The target was a VOC domain-containing protein from unclassified Gammaproteobacteria: MKITHATYLVSDELTARRFLSKVFGFVVIEEGLTVDGKKFLALGAPGGAGVQVQVIETKAQADLSERKRAEGIVDFIVEVTDVYACCKKVVDFGLFVRREPVKAPYGITAIFEDPFGNLWDLVQRSTPERNN

The starting binder was a nanobody: EVQLVESGGGLVQPGGSLRLSCAASGSISDGTNSAWYRQAPGKGRELVAGIRNDGGPLYADSVKGRFTISRDNAKNTLYLQMNSLRPEDTAVYYCAFQFRDSDSDHPNIYWGQGTLVTVSS

The two are predicted to dock like this:
Amino acid sequence: MKITHATYLVSDELTARRFLSKVFGFVVIEEGLTVDGKKFLALGAPGGAGVQVQVIETKAQADLSERKRAEGIVDFIVEVTDVYACCKKVVDFGLFVRREPVKAPYGITAIFEDPFGNLWDLVQRSTPERNN
Amino acid sequence: EVQLVESGGGLVQPGGSLRLSCAASGSISDGTNSAWYRQAPGKGRELVAGIRNDGGPLYADSVKGRFTISRDNAKNTLYLQMNSLRPEDTAVYYCAFQFRDSDSDHPNIYWGQGTLVTVSS
Repeated sequence: MKITHATYLVSDELTARRFLSKVFGFVVIEEGLTVDGKKFLALGAPGGAGVQVQVIETKAQADLSERKRAEGIVDFIVEVTDVYACCKKVVDFGLFVRREPVKAPYGITAIFEDPFGNLWDLVQRSTPERNN
Repeated sequence: EVQLVESGGGLVQPGGSLRLSCAASGSISDGTNSAWYRQAPGKGRELVAGIRNDGGPLYADSVKGRFTISRDNAKNTLYLQMNSLRPEDTAVYYCAFQFRDSDSDHPNIYWGQGTLVTVSS
């Protein structure tokens, strides 16, 4: 068994599609209708895991996102090949990098806030003894 | 051609207040996100507070409830009211304005030179 999708709470589906595509290059990997007739939409890497875009419907759901951010809890950790290049895409999309790239023992990491207030942790992993 | 002039930094005792200002010269209406960042010695530059083009402020968790960001669009001036200051707030504070539609030869982000805030008893 494996986790295939994680829930991604957003206020607007079109903005979510543009953000995921422009910043991460994600594509639609699954879509359709739920048993309740609601739209089901997932974006991710081709053939890979992704996020299920779920539009916020209640104030409690909106408050949940705010409380996670207030506690510094990231929604997703994404491994990228170049954290600096990804941060430039974040800024070009009109978003804020919350913590500029810094070196850590496991690589280079940065945190940004997406259009909906969710926090994303970008990680460019290093390997021990790796030198080009 | 955009210049950012920061002011309001200085030495203050713990529990004190300061108000930082960042006046922007030139045309700033395009790509209008603005923010205060800070950098303590030996640390990376991190967001303190920001104002998105579409309105709402956001704050770093460490300053929420103590700092207030605001922007006067008529004056193209960004403010940071800092209350209940703590020694860990000591840093160089930078204002930033982010633009989406600059020409190919212009940066997407303009930074100020920084203003030092020292919180010490």

The site centred on the target loop from Gly94 to Glu100, with the preceding helix (Val91 to Phe93) and nearby strand residues. Initially, binder Asn33, Ala35, Leu47, Arg52, Leu58 and Gln98 surrounded target Phe96, while framework residues Tyr37, Arg45 and Leu47 hydrogen-bonded to the loop's backbone. Numbering is sequential along each chain and follows no antibody scheme.

All structures and outcomes were computed rather than measured, and may not reflect real binding. Each step modified the parent, the best design up to that point.

## Step 1: position 107

What asparagine in place of Pro107 produced was tighter predicted binding. The CDR3 proline had made no steady contact, whereas asparagine lay against target Val91 and Asp92 and hydrogen-bonded to both. Binder His106 also engaged Asp92. Removing proline probably helped by freeing the backbone and supplying an amide hydrogen. The mutation was kept.

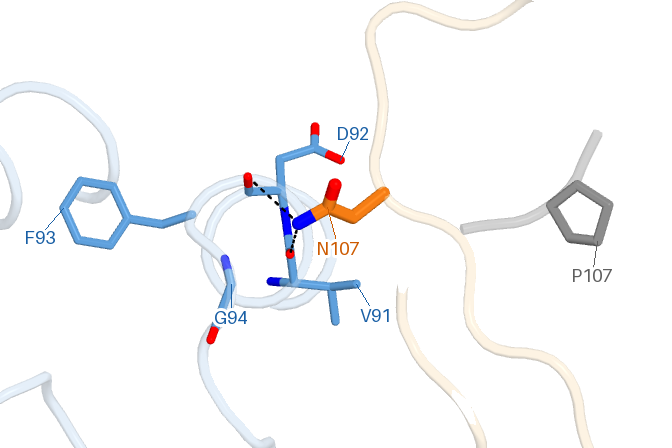
Asparagine (orange) in place of Pro107 (gray, overlaid on the new pose), with target Val91 to Gly94 (blue). Each close-up shows one of several predicted models, with close polar atoms joined by dashes; the discussion ignores those that don't recur across predictions.

## Step 2: position 52

With serine in place of Arg52, the binder's modelled hold loosened greatly. The CDR2 arginine had rested against target Phe96, and the variant could not be placed reliably. Serine may have been too short to cover the ring. The parent was retained.

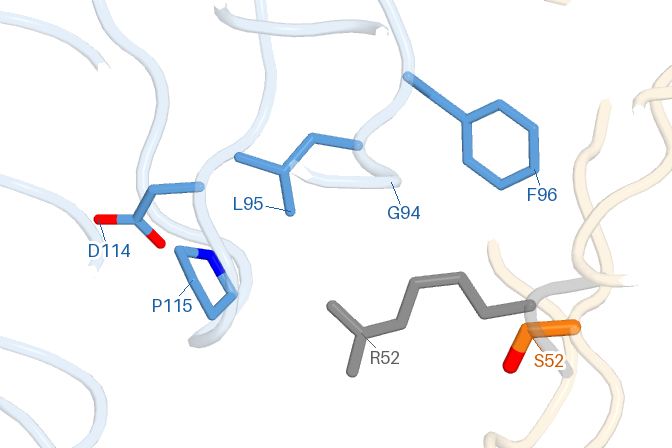
Serine in place of Arg52, overlaid on the parent's pose, with target Gly94 to Phe96, Asp114 and Pro115.

## Step 3: position 106

When threonine was put in place of His106, the binder was predicted to bind better. This CDR3 residue still touched target Asp92 but no longer hydrogen-bonded to it, and binder Asn107 lost a bond to that residue's backbone. These losses did not explain the gain, although a smaller side chain may have fitted the helix better. The variant became the parent.

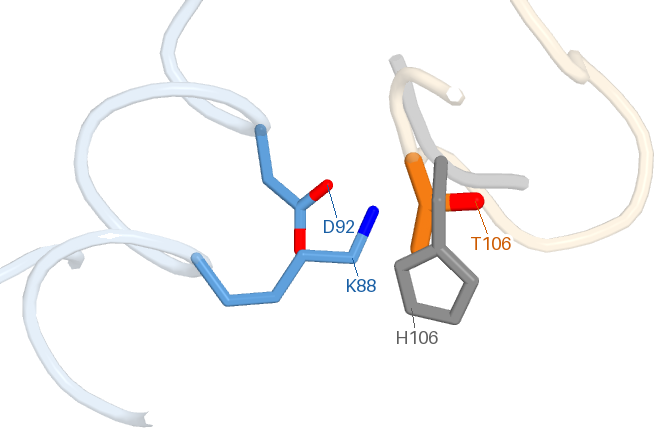
Threonine in place of His106, with target Lys88 and Asp92.

## Step 4: position 52

Asparagine in place of Arg52 rendered the binder far less potent in predicted binding. No dependable pose emerged, and the mutation was discarded. Like serine, asparagine presumably lacked the reach that had let arginine lie against target Phe96.

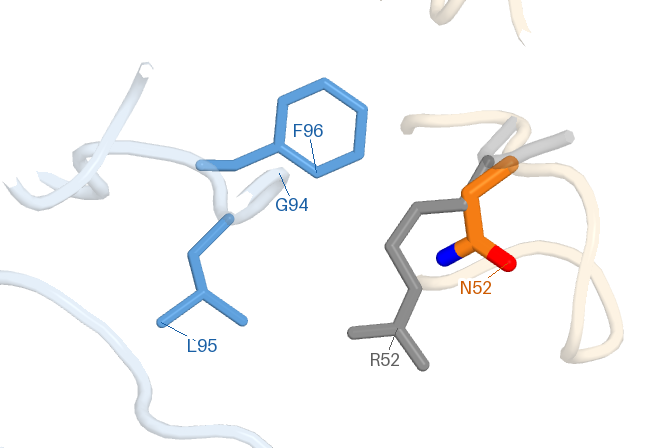
Asparagine in place of Arg52, overlaid on the parent's pose, with target Gly94 to Phe96.

## Step 5: position 106

Introduced into the binder, isoleucine in place of Thr106 severely compromised the computed affinity. Threonine had touched target Asp92, while the variant's placement was uncertain. Both side chains branch at the same carbon, so the likely problem was a larger, nonpolar group replacing the hydroxyl near a charged residue. Threonine stayed.

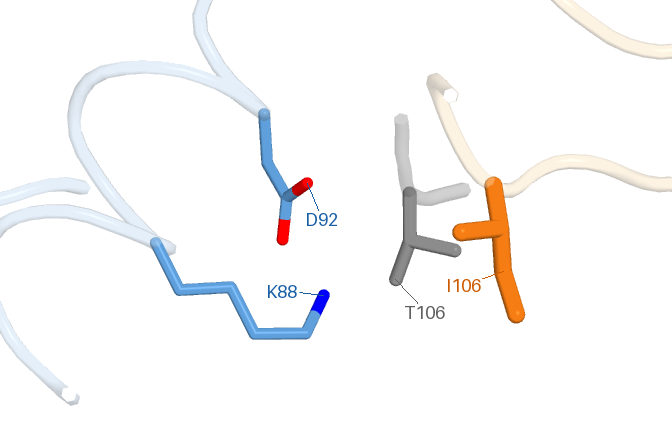
Isoleucine in place of Thr106, with target Lys88 and Asp92.

## Step 6: position 107

What proline in place of Asn107 produced was much weaker predicted binding. Asparagine had hydrogen-bonded through its backbone to target Lys88 and Asp92, and had also bonded to Val91. The reversion gave no trustworthy complex and was rejected, consistent with a need for a flexible backbone able to donate a hydrogen bond.

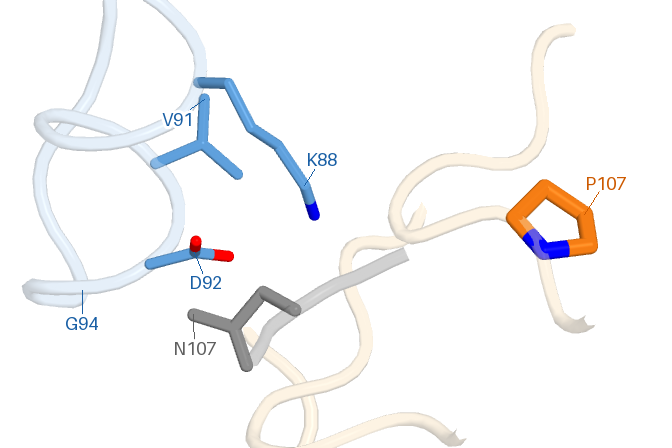
Proline in place of Asn107, overlaid on the parent's pose, with target Lys88, Val91, Asp92 and Gly94.

## Step 7: positions 33, 58 and 109

With leucine in place of Asn33, valine in place of Leu58 and glutamine in place of Ile109, the modelled hold tightened. In CDR1, Leu33 traded a hydrogen bond to target Gly94 for packing along Gly94, Leu95 and Phe96, a plausible match for this nonpolar stretch. Val58 withdrew from target Phe96 and only grazed Arg98 and Glu113, while Gln109 met target Val91, where isoleucine had lacked steady contact. Binder Gln98 also left Phe96. All three mutations were carried forward, and none could be credited alone.

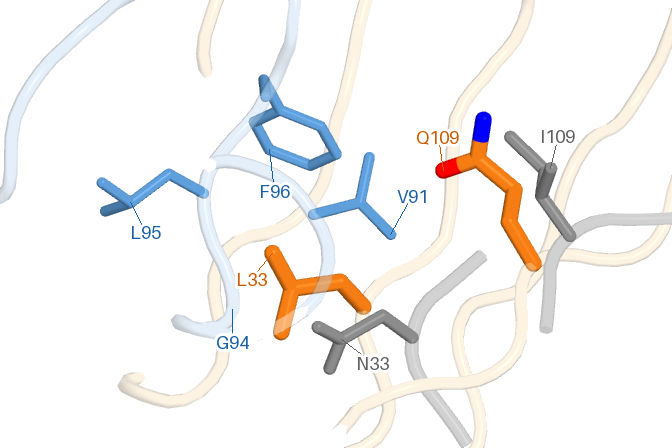
Leucine in place of Asn33 and glutamine in place of Ile109, with target Val91 and Gly94 to Phe96.

## Step 8: position 32

When valine was put in place of Thr32, the binder was predicted to bind worse. The CDR1 threonine had no stable contact, and valine merely brushed target Gly94. The cost appeared indirect: binder Leu33 left Gly94, and the salt bridges from binder Arg45 to target Glu100 and from Arg52 to Glu113 disappeared. Binder Asn107 gained a hydrogen bond to Asp92, but the parent stood.

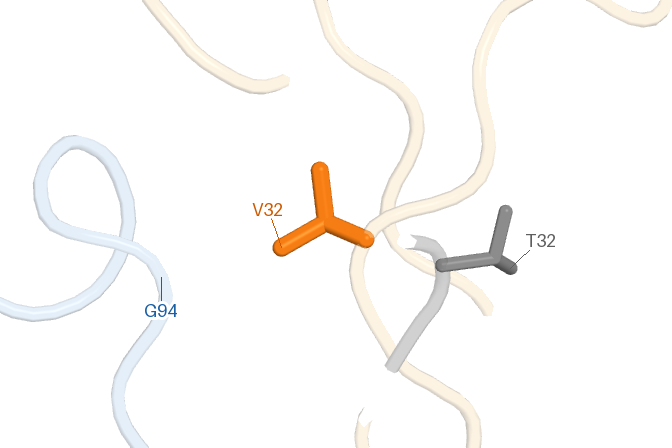
Valine in place of Thr32, with target Gly94.

## Step 9: position 56

Serine in place of Gly56 rendered the binder more potent in predicted binding. Neither residue steadily touched the target, so direct contact offered no explanation, though serine may have stiffened CDR2. Elsewhere, binder Asn107 shifted from target Val91 to Gly94 and formed a backbone-to-backbone hydrogen bond with Asp92, while binder Asp105 lost a salt bridge to target Lys22. The mutation was adopted.

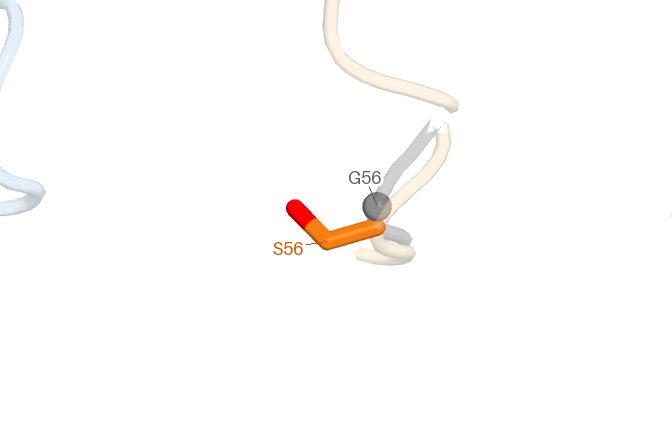
Serine in place of Gly56, with no target residue near enough to draw.

## Step 10: positions 33, 50 and 58

Introduced together, isoleucine in place of Leu33, aspartate in place of Gly50 and threonine in place of Val58 greatly reduced the computed affinity. Ile33 kept target Phe96 but lost Leu95, Thr58 lost Phe96, and Asp50 pressed against the ring that glycine had scarcely reached. Binder Asn107 lost its contacts with Asp92 and Gly94, although Tyr37 and Gln98 gained Phe96 and Asp105 regained its salt bridge. A charge against a hydrophobic ring was plausibly costly, but its effect was not isolated. The set was dropped.

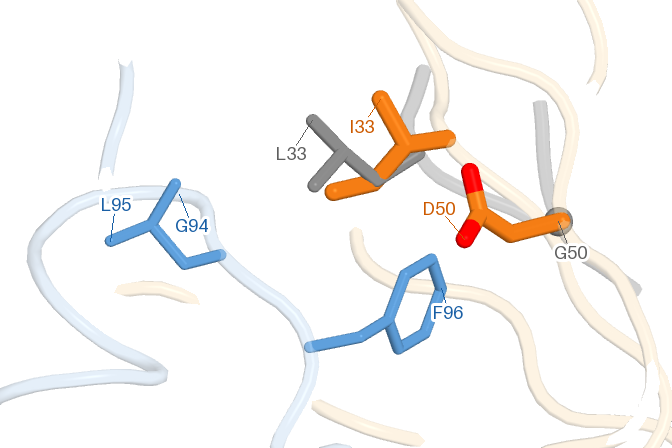
Isoleucine in place of Leu33 and aspartate in place of Gly50, with target Gly94 to Phe96.

## Step 11: positions 51, 58 and 107

What leucine in place of Ile51, isoleucine in place of Val58 and phenylalanine in place of Asn107 produced was essentially unaltered predicted binding. Position 51 still only skimmed target Phe96, while Ile58 reached Arg98 as well as Phe96. Phe107 spread over target Asp92 to Gly94 and preserved the backbone bond to Asp92, suggesting that the main chain mattered most here. Binder Gln98 and Gln109 added contacts with Val91, yet the extra contacts brought no net benefit and the parent remained.

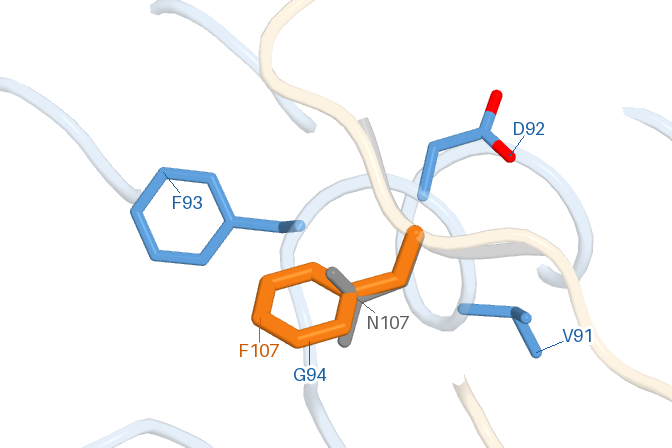
Phenylalanine in place of Asn107, with target Val91 to Gly94.

## Step 12: position 33

With tyrosine in place of Leu33, the modelled hold loosened sharply. Tyrosine retained target Phe96 but lost Leu95. Binder Gln98 and Asn107 lost their hydrogen bonds to Leu95 and Asp92, and Arg45 its salt bridge, although Asn107 gained a bond to target Lys88. The ring was probably too bulky for this space, and leucine was kept.

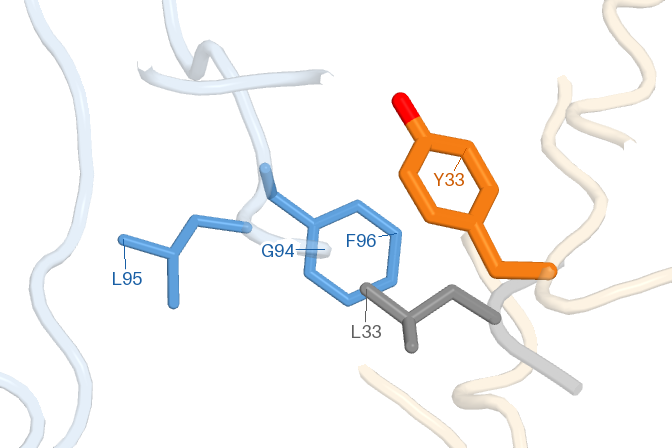
Tyrosine in place of Leu33, with target Gly94 to Phe96.

## Step 13: position 106

When histidine was restored in place of Thr106, the binder was predicted to bind worse. Histidine again hydrogen-bonded to target Asp92, and binder Glu46 met target Arg99. However, binder Asn107 moved from Gly94 back to Val91 and lost its backbone bond to Asp92. Histidine's own bond may thus have come at its neighbour's expense. The parent was unchanged.

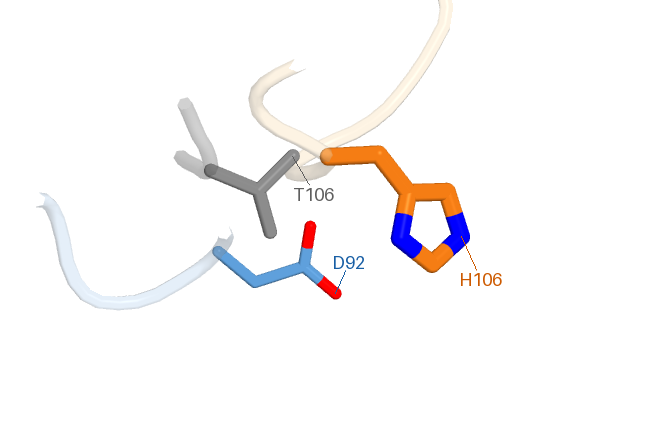
Histidine in place of Thr106, with target Asp92.

## Step 14: position 33

Threonine in place of Leu33 rendered the binder less potent in predicted binding. Threonine touched target Phe96 but not Leu95, perhaps because it was shorter and more polar. Binder Asn107 exchanged Asp92 and Gly94 for Lys88, and new polar contacts from binder Arg100 and Asp105 evidently did not compensate. The mutation was rejected.

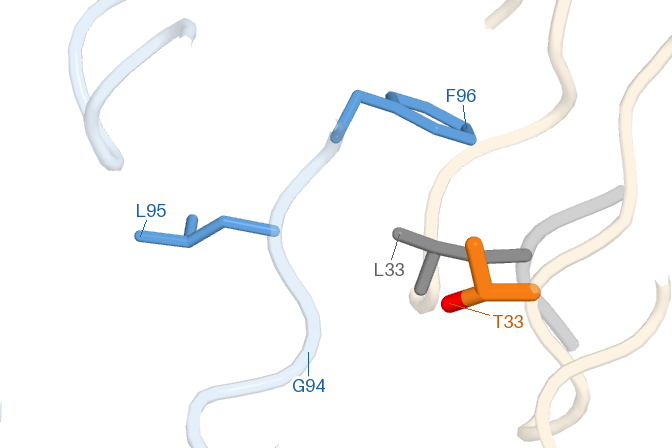
Threonine in place of Leu33, with target Gly94 to Phe96.

## Step 15: positions 35, 52 and 105

Introduced together, serine in place of Ala35, tyrosine in place of Arg52 and tyrosine in place of Asp105 severely compromised the computed affinity. In the parent, Ala35 had touched target Phe96, Arg52 had paired with Glu113, and Asp105 had grazed Asp92. The variant had no reliable pose from which to apportion the damage, and was discarded.

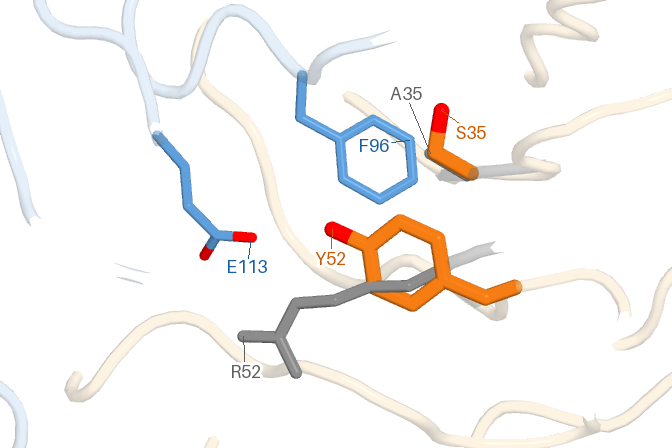
Tyrosine in place of Arg52 and serine in place of Ala35, overlaid on the parent's pose, with target Phe96 and Glu113.

## Step 16: position 52

What tyrosine in place of Arg52 produced on its own was far weaker predicted binding, again without a credible pose. This mutation could therefore have accounted for the preceding result. Uncharged tyrosine could not reproduce the salt bridge to target Glu113. Together with serine and asparagine, it suggested that the position needed both length and positive charge. Arginine stayed.

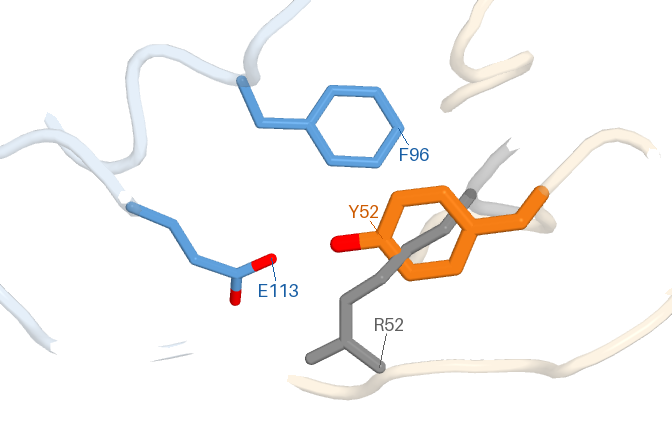
Tyrosine in place of Arg52, overlaid on the parent's pose, with target Phe96 and Glu113.

## The resulting design

The best design, from step 9, carried Leu33, Ser56, Val58, Thr106, Asn107 and Gln109. Its interface was modelled with confidence, and it was predicted to bind far better than the starting nanobody: EVQLVESGGGLVQPGGSLRLSCAASGSISDGTLSAWYRQAPGKGRELVAGIRNDGSPVYADSVKGRFTISRDNAKNTLYLQMNSLRPEDTAVYYCAFQFRDSDSDTNNQYWGQGTLVTVSS

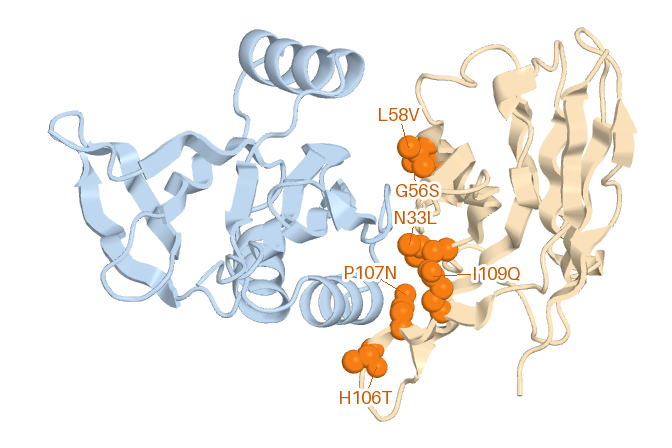
The final complex, with the target pale blue, the binder pale orange and the mutated side chains as orange spheres.

The predictions favored a nonpolar surround for target Phe96, formed by binder Leu33, Ala35, Leu47 and Val58. Of the residues tried at position 33, only leucine also reached target Leu95. They also favored arginine at 52 opposite target Glu113, a small polar residue at 106 beside Asp92, a backbone at 107 able to bond to Asp92, and serine over glycine at 56. Binder Tyr37, Arg45 and Leu47 held the target backbone at Val97, Glu100 and Arg98, respectively, but were never varied.

The models disfavored proline at 107, isoleucine or histidine at 106, neutral replacements at 52, tyrosine or threonine at 33, valine at 32 and, less certainly, an acidic side chain against target Phe96.